Engineer: The binder covers a helical surface of FliS, a bacterial flagellar export chaperone, where hydrophobic side chains lie among charged ones.

The target sequence is MKGIKTYKEHSVSVSSNEELVLRLFEKSIVSLWEAHGYLQAEDKRSAVHPMQLSRKIFSELLACLDHDEGGELTENLHGLYLWIIREISRSGFEGDADRLEKAIEVAQSIYDGFKEAFSPQEP

The starting nanobody is DVQLVESGGGLVQPGGSLRLSCAASGDLSGIIEIGWYRQAPGKQRELVATIIGGVYIDYADSVKGRFTISRDNAKNTVYLQMNSLRPEDTAVYYCNADKVGPGLIFVSYWGQGTLVTVSS

Backbone model:
Amino acid sequence: MKGIKTYKEHSVSVSSNEELVLRLFEKSIVSLWEAHGYLQAEDKRSAVHPMQLSRKIFSELLACLDHDEGGELTENLHGLYLWIIREISRSGFEGDADRLEKAIEVAQSIYDGFKEAFSPQEP
Amino acid sequence: DVQLVESGGGLVQPGGSLRLSCAASGDLSGIIEIGWYRQAPGKQRELVATIIGGVYIDYADSVKGRFTISRDNAKNTVYLQMNSLRPEDTAVYYCNADKVGPGLIFVSYWGQGTLVTVSS
Repeated sequence: MKGIKTYKEHSVSVSSNEELVLRLFEKSIVSLWEAHGYLQAEDKRSAVHPMQLSRKIFSELLACLDHDEGGELTENLHGLYLWIIREISRSGFEGDADRLEKAIEVAQSIYDGFKEAFSPQEP
Repeated sequence: DVQLVESGGGLVQPGGSLRLSCAASGDLSGIIEIGWYRQAPGKQRELVATIIGGVYIDYADSVKGRFTISRDNAKNTVYLQMNSLRPEDTAVYYCNADKVGPGLIFVSYWGQGTLVTVSS
């Protein structure tokens, strides 16, 4: 909980930016589940587009991190986003739905953390 | 350049415990995943436990509840506490770190391995 507000960096933690981050995560996760379904059906070709979309989204999220204000949280997110991007690519190349599912679980965990942090919760 | 040195392997009876250590040195910037793999004779190398992005921990199903991965950032050391050891845990245990370089090129670094033998 401490440090959650620094996800957005103090200079960009406006409501529209928070909503944009949540929407990007939601779109990427939906796309990854779509790709997962195609991989389970052994249809690697159909998985390409939703995987490319998700990789682009995570690349954008990575680019938005404030590396100059780098705290432990920013460094952890940097590593997690790079890991997710790698696993999306590897799962598509190998046709490995189980690998992709793990990447989705990690993405979901990060999303849940952002969603909790951005909620106007009680004291 | 990353160097990984494992220690703590040995011979132990079933039900026993061992703690493995992996000391990391060199240029540790850009490490996105660090953890433990193992390879039993005649088998492929398999993931045991890993720390992703410094915070997300993943375990192989076969070791959940028995093994615990942890790290000491001050010592740049990753530990694997192995409890309730079984003969099927017999393997060479390798420390692995994945590092991202320029151009999103990923490079894996491996230690020399430490042998764990679980025998009655």

Analyst: Every structure and outcome here is a computed prediction, and none is an assay result. Residues are numbered sequentially along each chain, without an antibody numbering scheme.

Engineer: One variant combines G53N and F106P. The binder's Gly53, in CDR2, grazes the target's Asn76, Gly79 and Leu80, while Phe106, in CDR3, rests against the target's Arg86. Is predicted binding better, or not?

Analyst: It's worse, and no reliable binding pose emerges. Asparagine may crowd a close approach, while proline removes the aromatic ring and constrains the loop. Either could be responsible, and the starting sequence remains the working design.

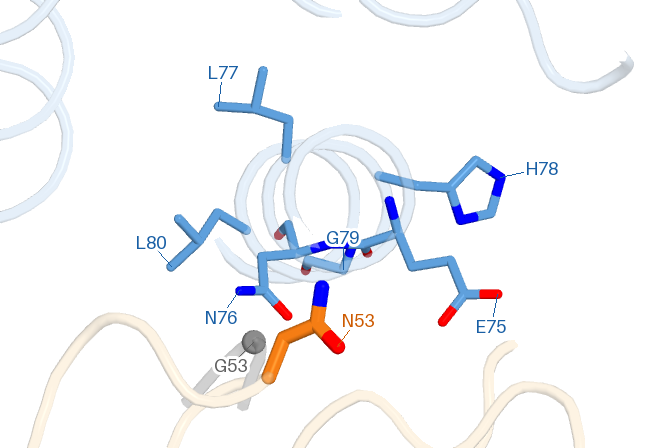
G53N overlaid on the earlier pose near Asn76, Gly79 and Leu80, with the old residue gray, the new one orange and target residues blue. Throughout, dashed lines are the polar contacts of just the one model drawn; the text goes by what most predictions agree on, which may be fewer bonds.

Engineer: Take I52T with G53R. Beside that same glycine, the binder's Ile52 lies against the target's Leu80 and Trp83. Would the pair tighten or loosen the grip?

Analyst: Loosen it, the predictions say, leaving the placement uncertain. Threonine offers less hydrophobic surface, and arginine needs far more room than glycine, but their effects can't be separated.

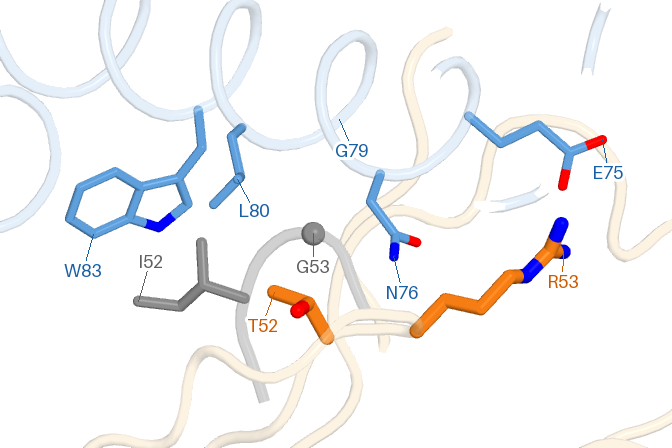
I52T and G53R overlaid on the earlier pose near Asn76, Gly79, Leu80 and Trp83.

Engineer: Would I52R alone, at that contact with Leu80 and Trp83, strengthen the hold?

Analyst: No, it weakens the predicted hold, and the binder finds no dependable position. A long, charged side chain probably suits this hydrophobic patch less well than compact isoleucine.

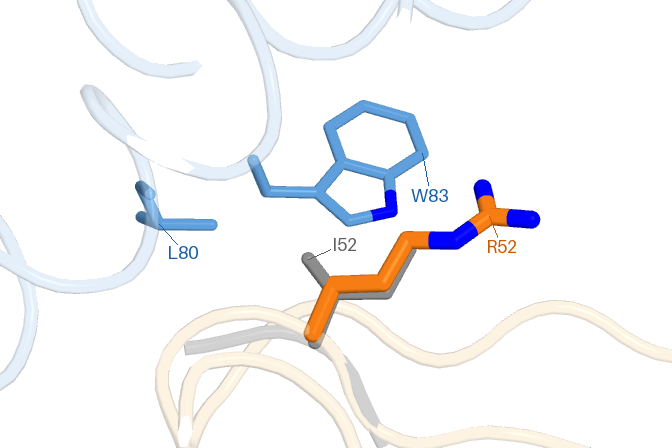
I52R beside the target's Leu80 and Trp83.

Engineer: The binder's Tyr56, also in CDR2, leans on the target's Val106 and Ser109. Is binding better after Y56F?

Analyst: It's predicted to be worse, with no settled pose. Only the hydroxyl is removed, so that group seems to matter, perhaps through polar interactions near Ser109. The starting contacts show no such hydrogen bond, though.

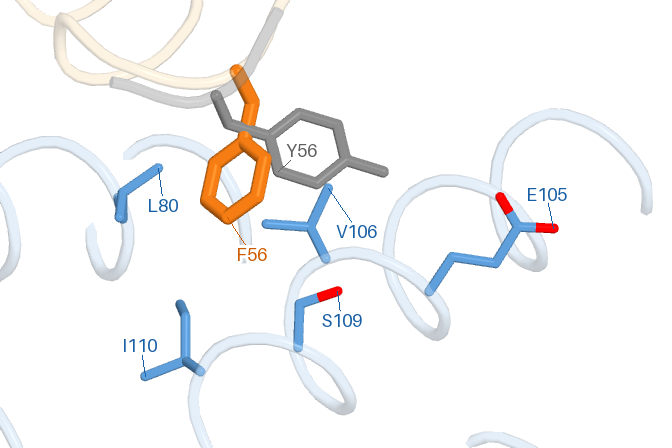
Y56F near the target's Val106 and Ser109.

Engineer: In CDR3, the binder's Asp98 touches the target's Arg86 and forms a salt bridge with it. Would D98E tighten or loosen the grip?

Analyst: Tighten it, in the prediction. Glu98 bridges to both Arg86 and Arg90 of the target. Its extra methylene plausibly puts the carboxylate within easier reach of the two arginines. This becomes the working design.

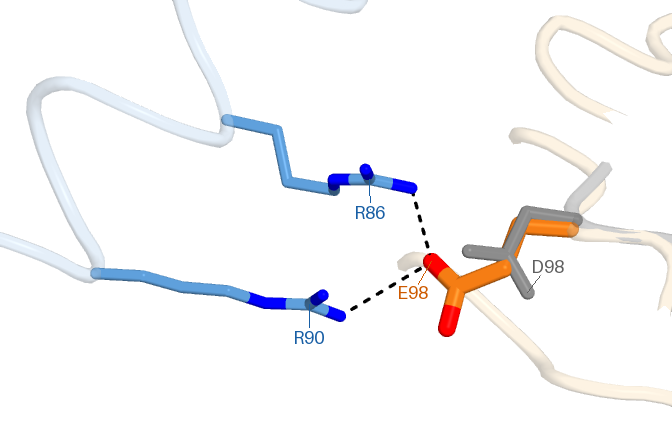
D98E with the target's Arg86 and Arg90.

Engineer: The binder's Val100, further along CDR3, sits against the target's Leu82. Would V100L strengthen binding?

Analyst: No, predicted binding weakens sharply, and the pose becomes unreliable. Leucine is also hydrophobic but extends further, so I suspect there is little room here.

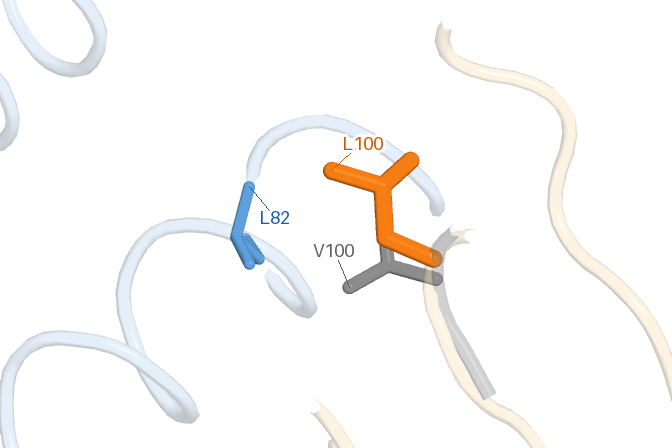
V100L beside the target's Leu82.

Engineer: Consider I52L with F106D, changing the binder's contacts with Leu80 and Trp83 and its ring against Arg86. Is binding better, or not?

Analyst: It's predicted to be far worse, without a credible pose. Leucine branches differently from isoleucine, and aspartate, although it could attract arginine, gives up the ring's broad surface. The loss can't be assigned to either alone.

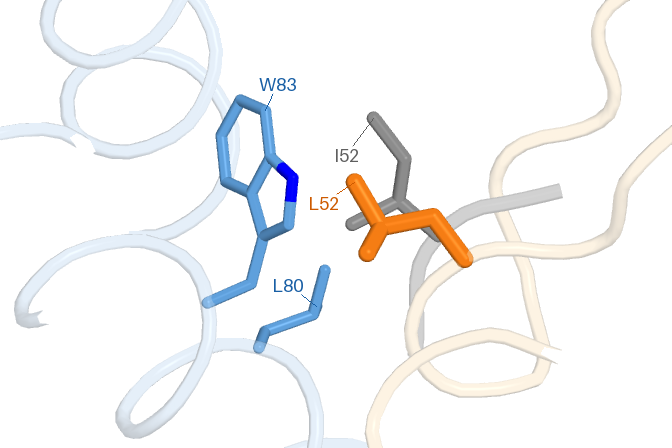
I52L beside the target's Leu80 and Trp83.

Engineer: Would Y56A, replacing the tyrosine that meets Val106 and Ser109, tighten or loosen the grip?

Analyst: Loosen it greatly, as modelled, with no clear placement. Alanine lacks both ring and hydroxyl, and is probably too short to span the gap to those target residues.

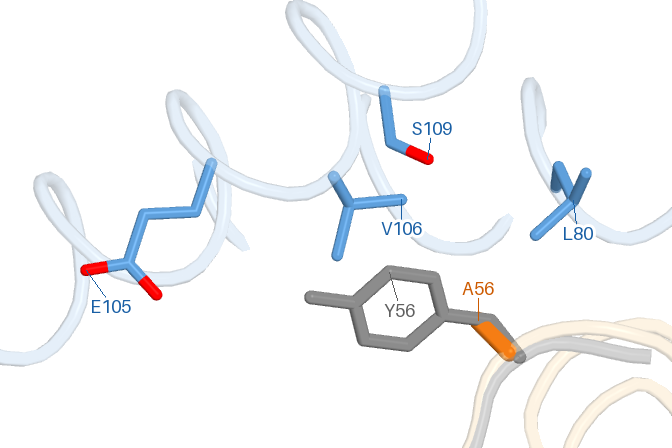
Y56A overlaid on the earlier pose near Val106 and Ser109.

Engineer: Would Y56D, at the same contact, strengthen the hold?

Analyst: No, the computed hold is much weaker, and again no pose is trustworthy. Aspartate puts a charge near hydrophobic Val106 and acidic Glu105 of the target. Together, these substitutions suggest the site needs the whole tyrosine.

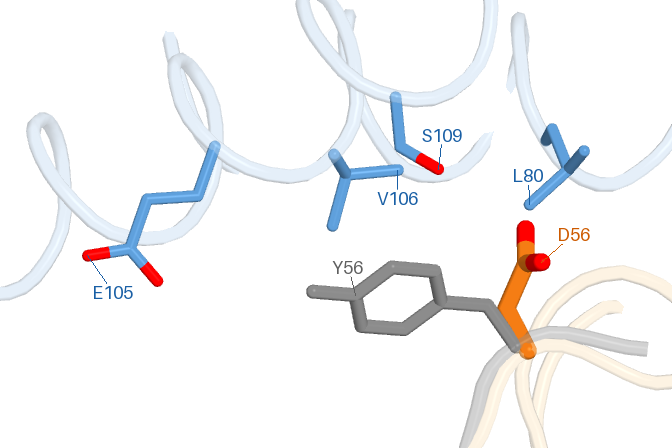
Y56D overlaid on the earlier pose near Glu105, Val106 and Ser109.

Engineer: Is binding better after F106W, which enlarges the binder's ring against Arg86?

Analyst: Not better; it's predicted to be about unchanged. Trp106 keeps Arg86 and reaches the target's Leu82 and Trp83. However, the binder's Ile32 loses Leu82, its Val55 loses Leu80, and Glu98 loses its bridge to Arg90. Gains and losses seem to cancel, and the working design keeps phenylalanine.

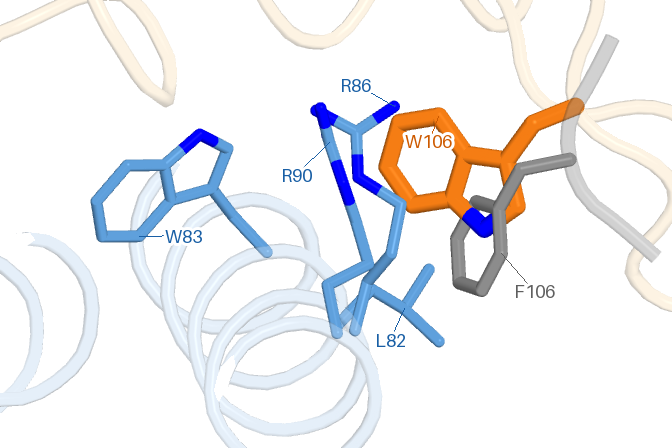
F106W among the target's Leu82, Trp83, Arg86 and Arg90.

Engineer: The binder's Gly54, in CDR2, only brushes the target's Asn76. Would G54E tighten or loosen the grip?

Analyst: The prediction loosens it severely and leaves the pose unresolved. The loop may need glycine's backbone freedom, or the new acid may be repelled by the target's nearby Glu72.

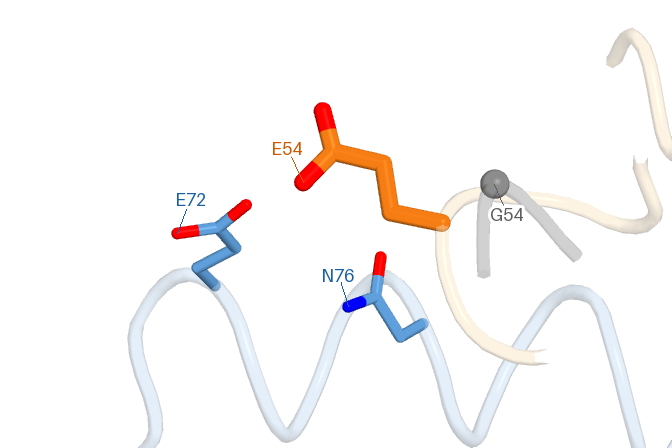
G54E overlaid on the earlier pose near Glu72 and Asn76.

Engineer: Now E33D with V100A. The binder's Glu33, in CDR1, lies against Trp83, hydrogen bonds to it and forms a salt bridge with Arg86. Val100 touches Leu82. Would the pair strengthen binding?

Analyst: Yes, it strengthens predicted binding. Asp33 and Ala100 keep all those interactions, while the binder's Ile32 gains Arg86 and lets go of Gly79. Shorter side chains may let the loops settle more comfortably, though this variant can't apportion the credit. Both mutations join the working design.

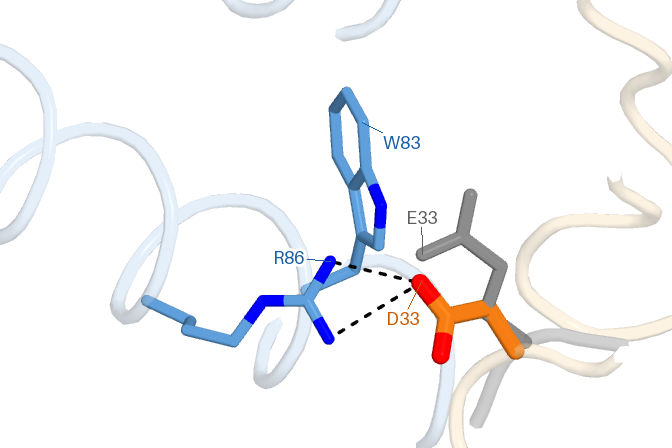
E33D with the target's Trp83 and Arg86.

Engineer: E98D shortens the binder's glutamate that bridges Arg86 and Arg90, restoring the original residue. Is binding better, or not?

Analyst: It's far worse in the prediction. Asp98 still bridges both arginines, but the binder shifts on the target. The contacts alone don't explain the loss; perhaps the shorter acid reaches them only at a cost to the overall fit. Glutamate stays.

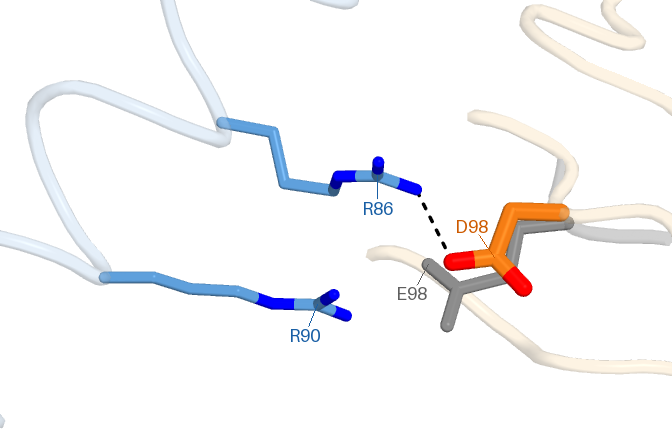
E98D with the target's Arg86 and Arg90.

Engineer: The binder's Leu104, in CDR3, makes only glancing contact with the target's Ser59, Leu82 and Ile85. Would L104Y tighten or loosen the grip?

Analyst: It's expected to tighten it. Tyr104 settles against Leu82 and Ile85 and hydrogen bonds to Ser59. The site apparently suits a hydrophobic ring with a polar tip, and the working design takes up this mutation.

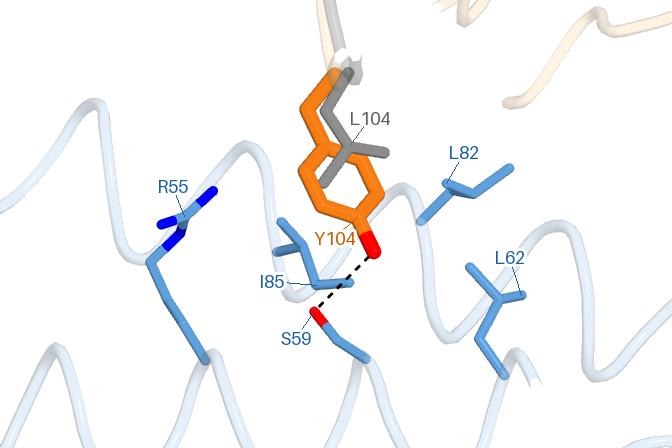
L104Y near the target's Ser59, Leu82 and Ile85.

Engineer: In CDR1, the binder's Ile32 now nestles against Leu82, Trp83 and Arg86. Would I32L strengthen the hold?

Analyst: No, it weakens the modelled hold. Leu32 touches the same residues, and Tyr104 even gains the target's Leu62, so the contacts don't account for it. Isoleucine's branching may simply fit better.

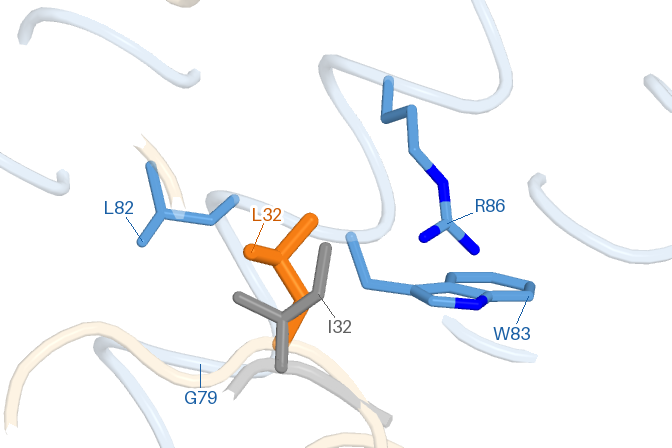
I32L among the target's Leu82, Trp83 and Arg86.

Engineer: Is binding better after G53Y, where the binder's glycine skims Asn76, Gly79 and Leu80?

Analyst: It's predicted to be much worse, with no convincing pose. This mutation stands alone, and it agrees with the paired variants carrying asparagine or arginine here. The loop probably passes too close to the helix to accommodate a sizeable side chain.

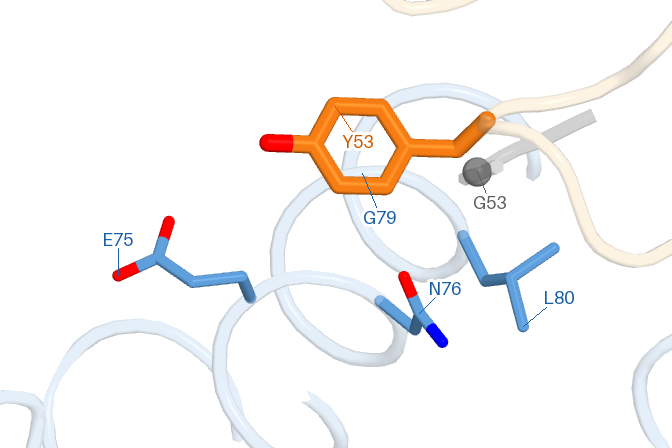
G53Y near the target's Asn76, Gly79 and Leu80.

Engineer: Take I32A with D58G. Ile32 contacts Leu82, Trp83 and Arg86, and the binder's Asp58, in CDR2, touches the target's Lys102 and forms a salt bridge with it. Would they tighten or loosen the grip?

Analyst: Loosen it, as computed. Ala32 keeps Leu82 and Trp83 but loses Arg86, Gly58 makes no lasting contact, and Ile52 loses Leu80. Tyr56 gains Leu80 and a hydrogen bond to Ser109, and Tyr104 adds close contact with Ser59, but that apparently doesn't compensate. Either mutation could carry the cost.

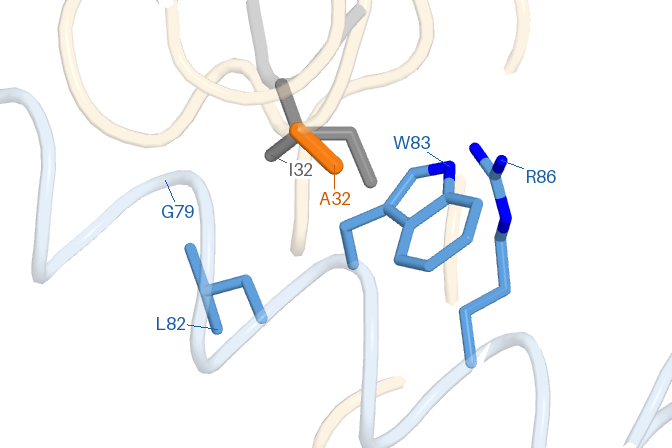
I32A near the target's Leu82, Trp83 and Arg86.

Engineer: Would A100V, putting valine back in the binder where alanine touches Leu82, strengthen binding?

Analyst: No, predicted binding weakens. Val100 still meets Leu82, but Tyr104 loses its hydrogen bond to Ser59, perhaps because the added bulk nudges the loop. This isolates a preference for alanine in the working design and fits the earlier result with leucine.

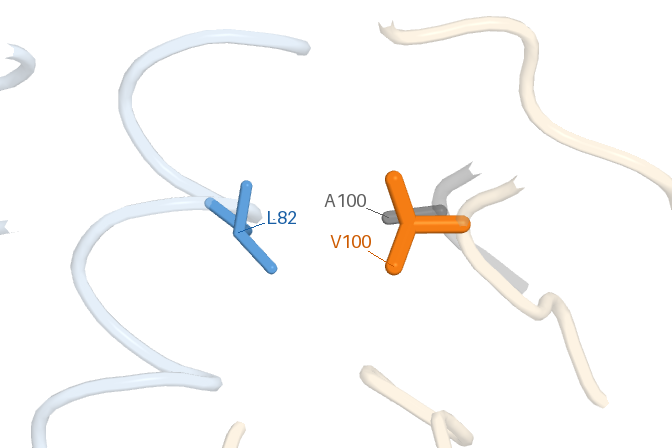
A100V beside the target's Leu82.

Engineer: Which design comes out best overall?

Analyst: The one carrying E33D, D98E, V100A and L104Y. It is predicted to bind far better than the start, and its interface is modelled with confidence.

Its sequence is DVQLVESGGGLVQPGGSLRLSCAASGDLSGIIDIGWYRQAPGKQRELVATIIGGVYIDYADSVKGRFTISRDNAKNTVYLQMNSLRPEDTAVYYCNAEKAGPGYIFVSYWGQGTLVTVSS

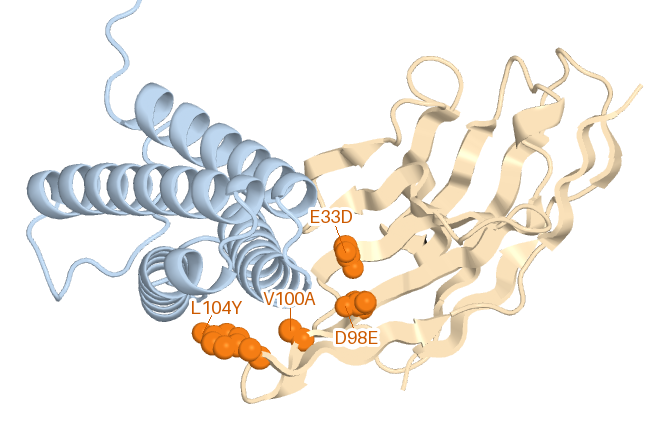
The final complex, with the target pale blue, the binder pale orange and side chains that differ from the start as orange spheres.

Engineer: What does this target want from a binder?

Analyst: The predictions favor close hydrophobic contact around the target's Leu80, Leu82 and Trp83, supplied by the binder's Ile32, Ile52, Val55 and a small Ala100. They favor tyrosine at binder position 56, against Val106 and Ser109, and at 104, where the ring covers Leu82 and Ile85 and the hydroxyl reaches Ser59. Position 106 suits an aromatic ring against Arg86, with tryptophan offering no advantage over phenylalanine.

Acids meet the target's basic residues: Asp33 pairs with Arg86 while hydrogen bonding to Trp83, Asp58 pairs with Lys102, and Glu98 spans Arg86 and Arg90. The longer acid is preferred at 98, whereas the mutations at 33 and 58 have no separate test.

The predictions argue against replacing the binder's glycines at 53 and 54, adding bulk at 100 or putting arginine at 52. Even conservative swaps, such as leucine at 32 or phenylalanine at 56, reduce predicted binding, so this surface seems to need the right shape as well as the right chemistry.